Client: My target is an HPr family phosphocarrier protein from Nocardioides: MTPKRSALGEPEPEPDEPGPSDQGGSASPTHASVTLTLINPTGLHARPAAQLATALGQLDAEVVVAANGRTADGASSLELLTLGTEQGSEITVSASGPDAQRAVDTARTLVEDGFGELEQDQPAT

My starting nanobody is: QVQLQESGGGLVQPGGSLRLSCAASGDLTGILAVGWYRQAPGHQRELVAVKLAGSSPDYTESVKGRFTISRDNARKMVYLQMNSLKPEDTAVYYCNAEKVVYRGGKNTLVNYWGQGTQVTVSS

How does it sit?

Consultant: All structures here are modeled, so every binding effect is a prediction rather than a measurement. With each chain numbered sequentially, the binder lies across the target's strands. Binder L32 and L52 pack around target V64 and S94, while CDR3 hydrogen-bonds to target H31, S33, N68, E90 and T92. CDR1 also meets the target's N-terminal stretch.

Client: Binder G30 has no steady contact, and V100 packs against target A66 and T92. Do G30R and V100K render the binder less effective?

Consultant: Yes, far less, by prediction. No reliable pose emerges. Lysine may suit that uncharged patch poorly, though either substitution could be responsible.

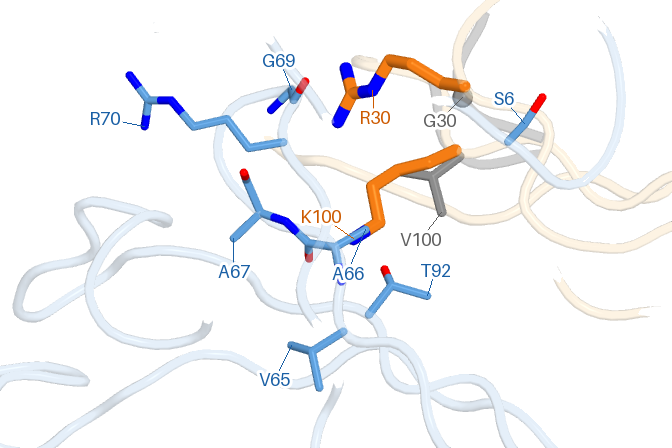
V100K and G30R overlaid on the earlier pose near target A66 and T92, with old side chains gray, new ones orange and target residues blue. Throughout, dashed lines are the polar contacts of just the one model drawn; the text follows the consensus of the predictions, so the two can differ.

Client: Binder L52 covers target E62 to V64 and S94 to S96; Y59 has no stable partner. Rate L52A with Y59W: helps, hurts, or neutral?

Consultant: It hurts predicted binding badly, leaving placement uncertain. Alanine probably cannot fill the space leucine occupies between those strands.

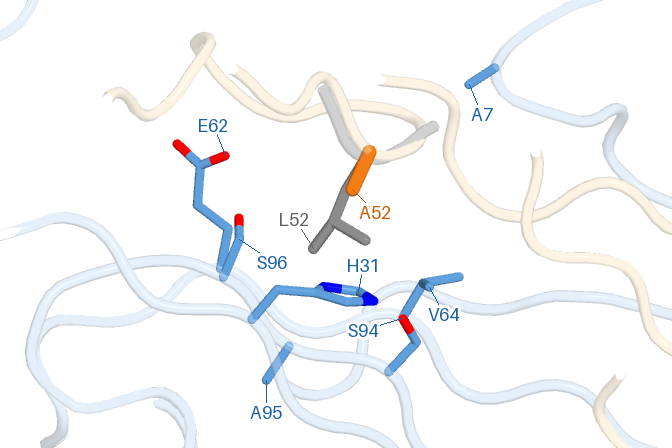
L52A overlaid near target V64, S94 and S96.

Client: Binder I31 touches target L8 and bonds to A7 through the backbone; G54 grazes target E12 and P15. Would the I31G, G54P, Y59W variant hurt the grip?

Consultant: Yes, it should weaken greatly. The binder docks differently, with G31 brushing target T71, P54 against target V64 and W59 unengaged. Altered loop flexibility may be why.

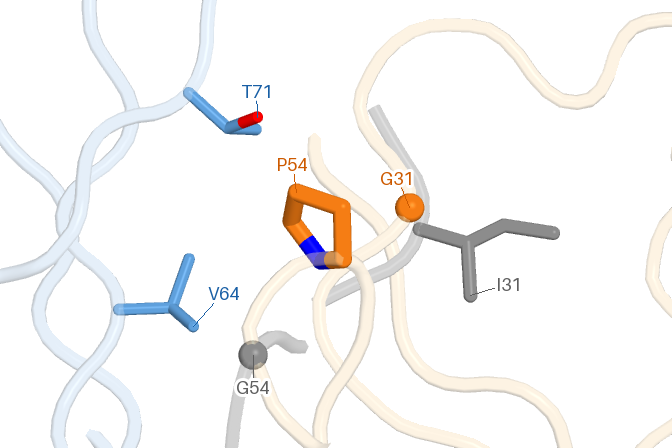
I31G and G54P near target V64 and T71, with the old binder overlaid on the new pose.

Client: Binder A53 rests on target S6 and A7, and K106 on target E90. Do A53V and K106R make it less effective?

Consultant: No, it is predicted to be more effective, and this becomes the working design. V53 packs against target V64, and R106 forms a salt bridge with target E90. Both plausibly offset the contacts with target A7 lost as the pose shifts.

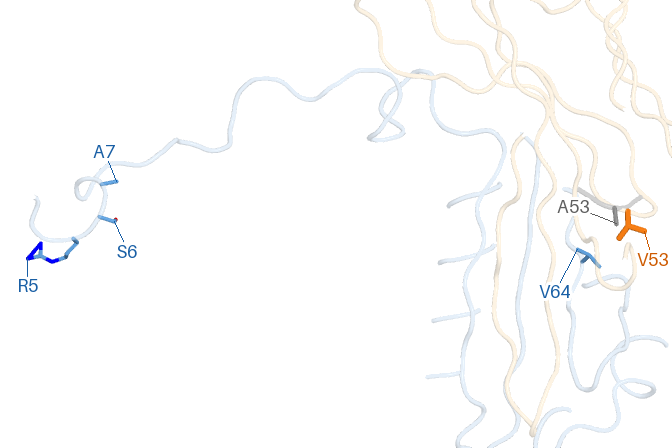
A53V with target S6, A7 and V64.

Client: Binder V53 sits on target V64, and D58 on target T30 and G97. How do V53N and D58S rate?

Consultant: About neutral in the models, so neither is kept. N53 only skims target V64, while S58 hydrogen-bonds to target S96 and the G97 backbone. The gain and loss may cancel.

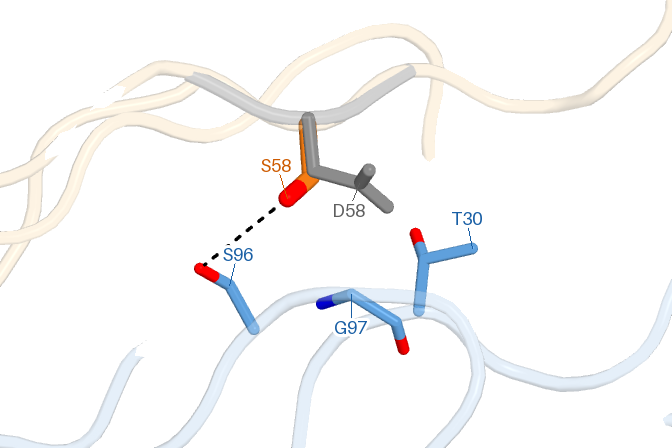
D58S near target T30, S96 and G97, with the old binder overlaid.

Client: Binder L52 contacts target V63, V64, A95 and S96, Y59 grazes target T30, and R106 pairs with target E90. Would L52D, Y59I and R106T hurt the grip?

Consultant: Yes, modeled binding weakens sharply, with no dependable pose. Burying aspartate among nonpolar residues and losing the salt bridge are both plausible causes.

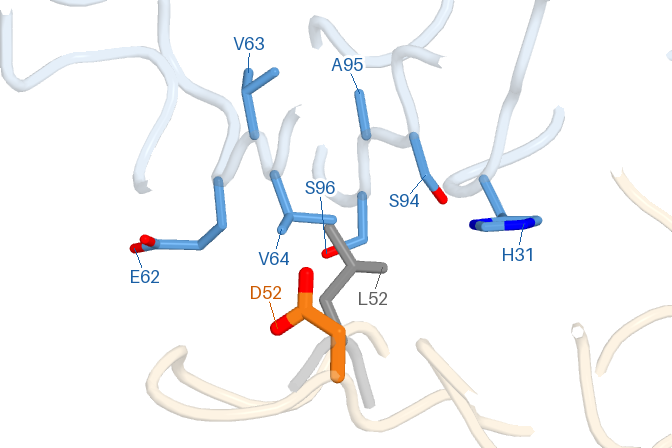
L52D overlaid near target V63, V64 and A95.

Client: Binder V50 touches target H31, Y102 bonds to target N68, and R106 pairs with target E90. Do V50Q, Y102L and R106Y make it less effective?

Consultant: Yes, much less, according to predictions that cannot place it reliably. Leucine lacks tyrosine's hydroxyl and tyrosine lacks arginine's charge, so lost polar contacts may contribute.

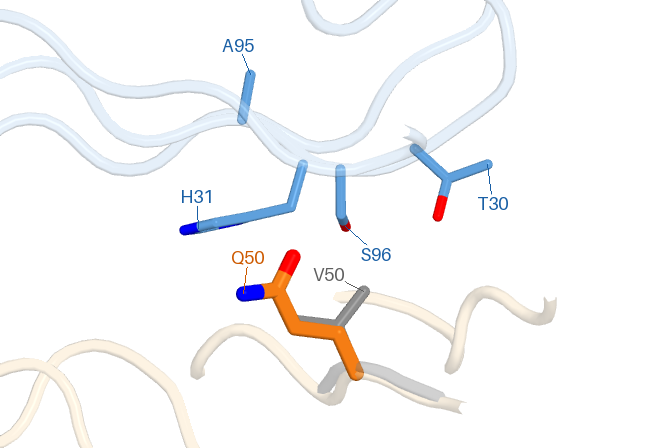
V50Q overlaid near target T30, H31 and S96.

Client: Binder D58 lies against target T30 and G97, and L109 against target T92. Do D58N and L109I help or hurt?

Consultant: They help predicted binding, and both join the working design. N58 hydrogen-bonds to target S96, and I109 spans target S33, V34 and T92. Broader packing may contribute, but the substitutions cannot be credited separately. The shifted pose also costs binder Y102 its hydrogen bond.

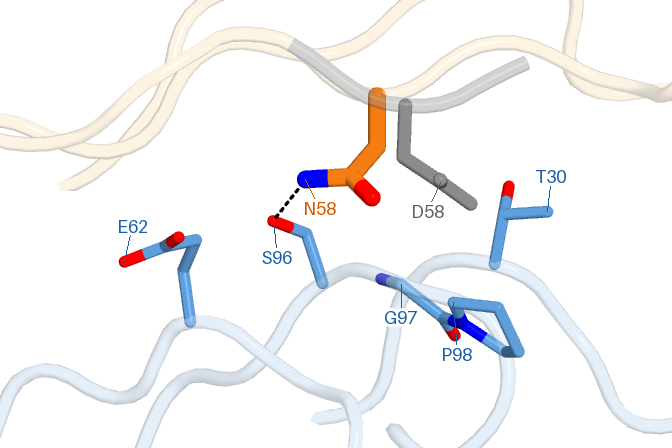
D58N with target T30, S96 and G97.

Client: Binder Y59 grazes target T30, while I109 covers target S33, V34 and T92. Would Y59T with I109V hurt the grip?

Consultant: Yes, it is expected to weaken. T59 still grazes target T30, but V109 scarcely reaches target T35 and T92. Valine is probably too short to preserve the packing.

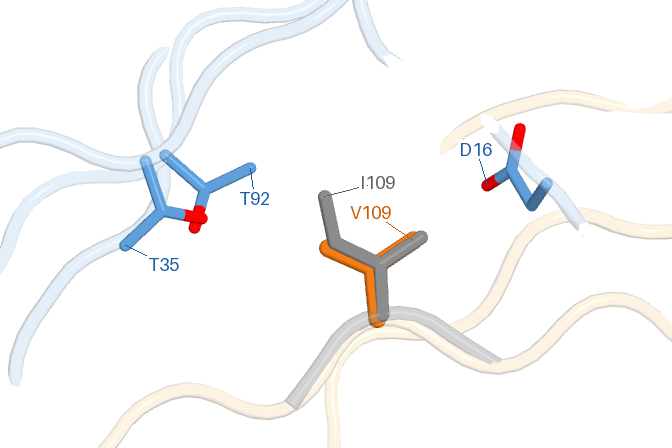
I109V near target T35 and T92, with the old binder overlaid.

Client: Binder L32 packs against target A66 and S94, and R106 pairs with target E90. Do L32H and R106Y make it less effective?

Consultant: Yes, far less in the models, which offer no trustworthy pose. Histidine's ring may fit poorly, and the salt bridge is again impossible.

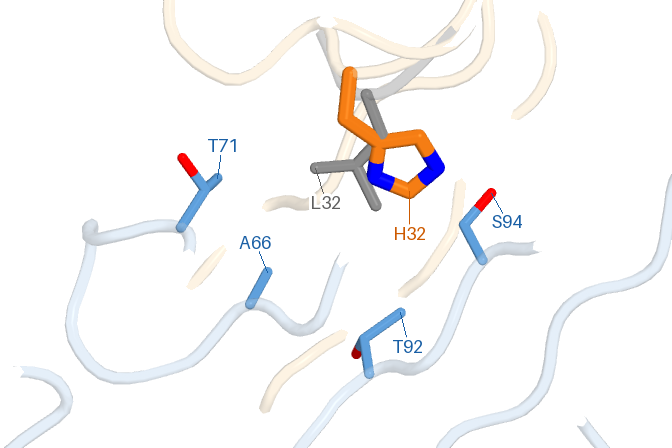
L32H overlaid near target A66, T71 and S94.

Client: From those same contacts at binder L32 and I109, how do L32E and I109V rate?

Consultant: They hurt severely, by prediction, and no clear pose forms. The earlier I109V variant still docks, so suspicion falls on glutamate's charge beside target A66.

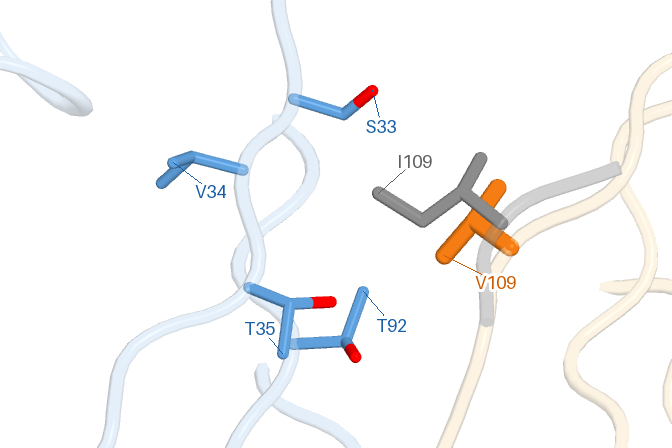
I109V overlaid near target S33, V34 and T92.

Client: Binder L32 and L52 flank target S94, and N107 hydrogen-bonds to target E90 and T92. Would L32R, L52Y and N107I hurt the grip?

Consultant: Yes, computed binding falls steeply and placement is unresolved. Arginine and tyrosine may crowd the strands, while isoleucine cannot make asparagine's side-chain hydrogen bonds.

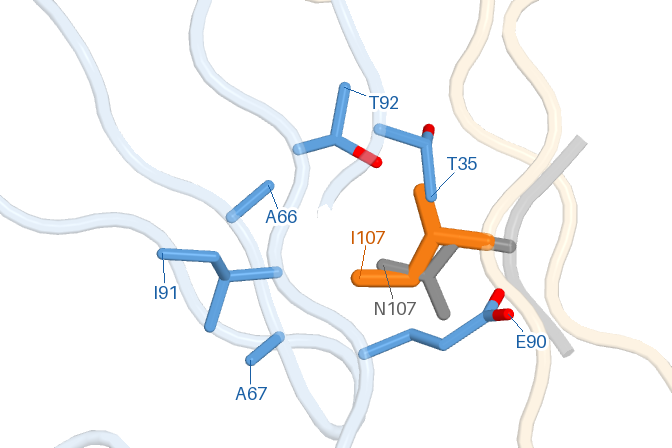
N107I overlaid near target A66, E90 and T92.

Client: Binder V53 touches target V64, S56 grazes target E62, and I109 covers target S33, V34 and T92. Do V53M, S56R and I109N make it less effective?

Consultant: Yes, much less, by prediction. R56 gains a salt bridge to target E62 and N109 a hydrogen bond to target S33, but M53 hardly meets target V64. Lost nonpolar packing apparently outweighs the polar gains.

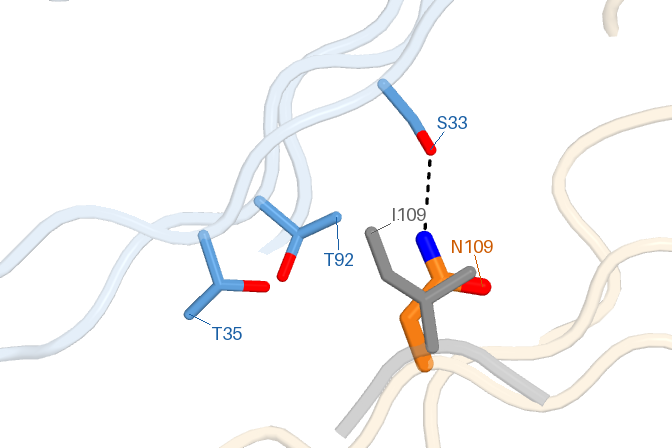
I109N near target S33, T35 and T92, with the old binder overlaid.

Client: Binder T29 has no steady partner, L32 contacts target A66 and S94, and S55 touches target E62. How do T29D, L32T and S55L rate?

Consultant: They help in the models, and the working design takes all three. D29 stays unengaged and T32 makes only light contact, but L55 spreads over target E62, V63, V64 and D73. That added packing is a likely reason, though nothing isolates it.

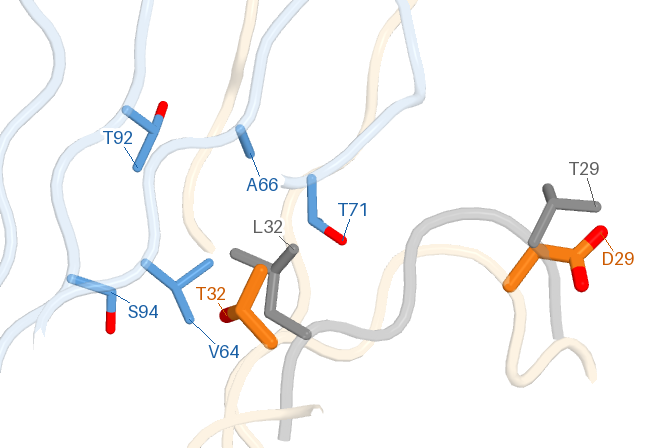
L32T and T29D with target V64, A66, T71 and S94.

Client: Binder N58 bonds to target S96, and N107 to target A66, E90 and T92. Would N58E with N107Q hurt the grip?

Consultant: Yes, it should weaken greatly, with no convincing pose. Both side chains grow longer, perhaps overshooting their hydrogen-bond partners.

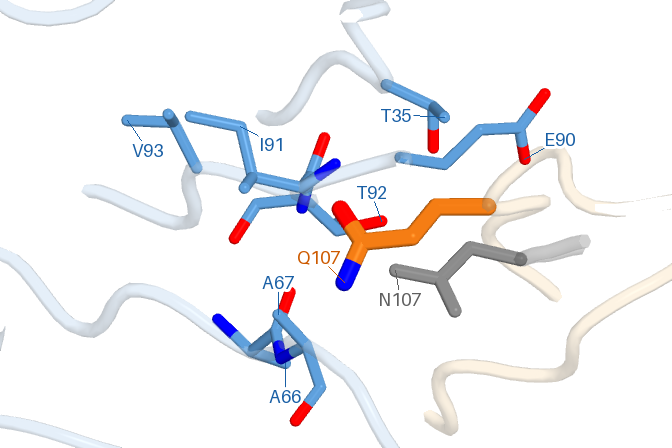
N107Q overlaid near target A66, E90 and T92.

Client: Binder N58 contacts target S96 and G97, and G105 skims target E90. Do N58S and G105K make it less effective?

Consultant: No, it is predicted to be about equally effective, so the working design stands. S58 keeps the bond to target S96. K105 adds a salt bridge to target E86 and bonds to the target backbone at Q87 and E90. The contacts leave the lack of gain unexplained.

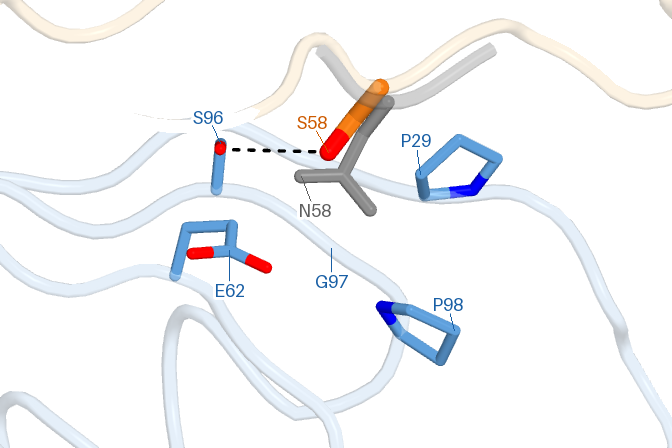
N58S with target S96, G97 and P98.

Client: Binder E98 bonds to target S33 and S94, and N107 to target A66, E90 and T92. How do E98V and N107R rate?

Consultant: They hurt predicted binding heavily, leaving no credible pose. Valine's side chain cannot hydrogen-bond, and arginine is probably too long for asparagine's place.

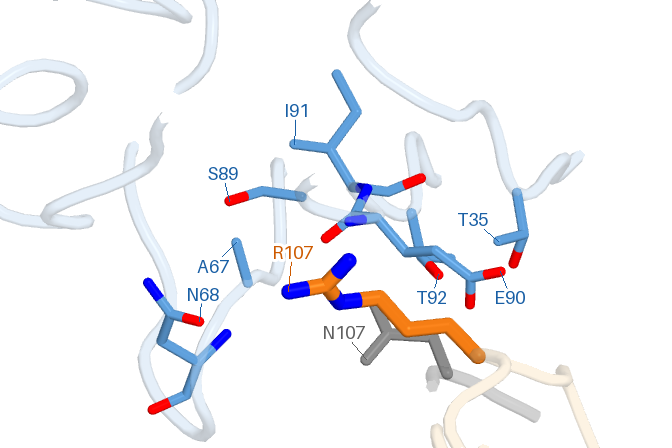
N107R overlaid near target E90, I91 and T92.

Client: Which design comes out best?

Consultant: The one carrying T29D, L32T, A53V, S55L, D58N, K106R and L109I. It is predicted to bind far better than the start, with a confidently modeled interface.

Its sequence is: QVQLQESGGGLVQPGGSLRLSCAASGDLDGITAVGWYRQAPGHQRELVAVKLVGLSPNYTESVKGRFTISRDNARKMVYLQMNSLKPEDTAVYYCNAEKVVYRGGRNTIVNYWGQGTQVTVSS

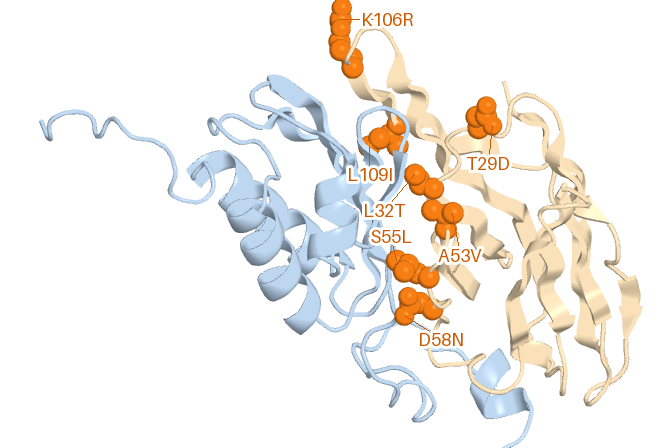
The final complex, target pale blue and binder pale orange, with side chains that differ from the start as orange spheres.

Client: So what does this target want?

Consultant: The predictions favor medium-sized nonpolar side chains on its strands: binder L52, V53 and L55 around target V64, binder V100 against target A66 and T92, and binder I109 across target S33, V34 and T92.

They also favor well-placed polar partners: binder E98 for target S33 and S94, binder N107 for target A66, E90 and T92, and binder Y102 for target N68. Binder position 58 suits asparagine or serine beside target S96, and 106 suits arginine beside target E90.

They discourage charged or ring-bearing residues at binder position 32, shrinking 109, and replacing L52 or N107, although each warning comes from combined substitutions. An extra salt bridge does not guarantee better predicted binding, especially when packing is lost.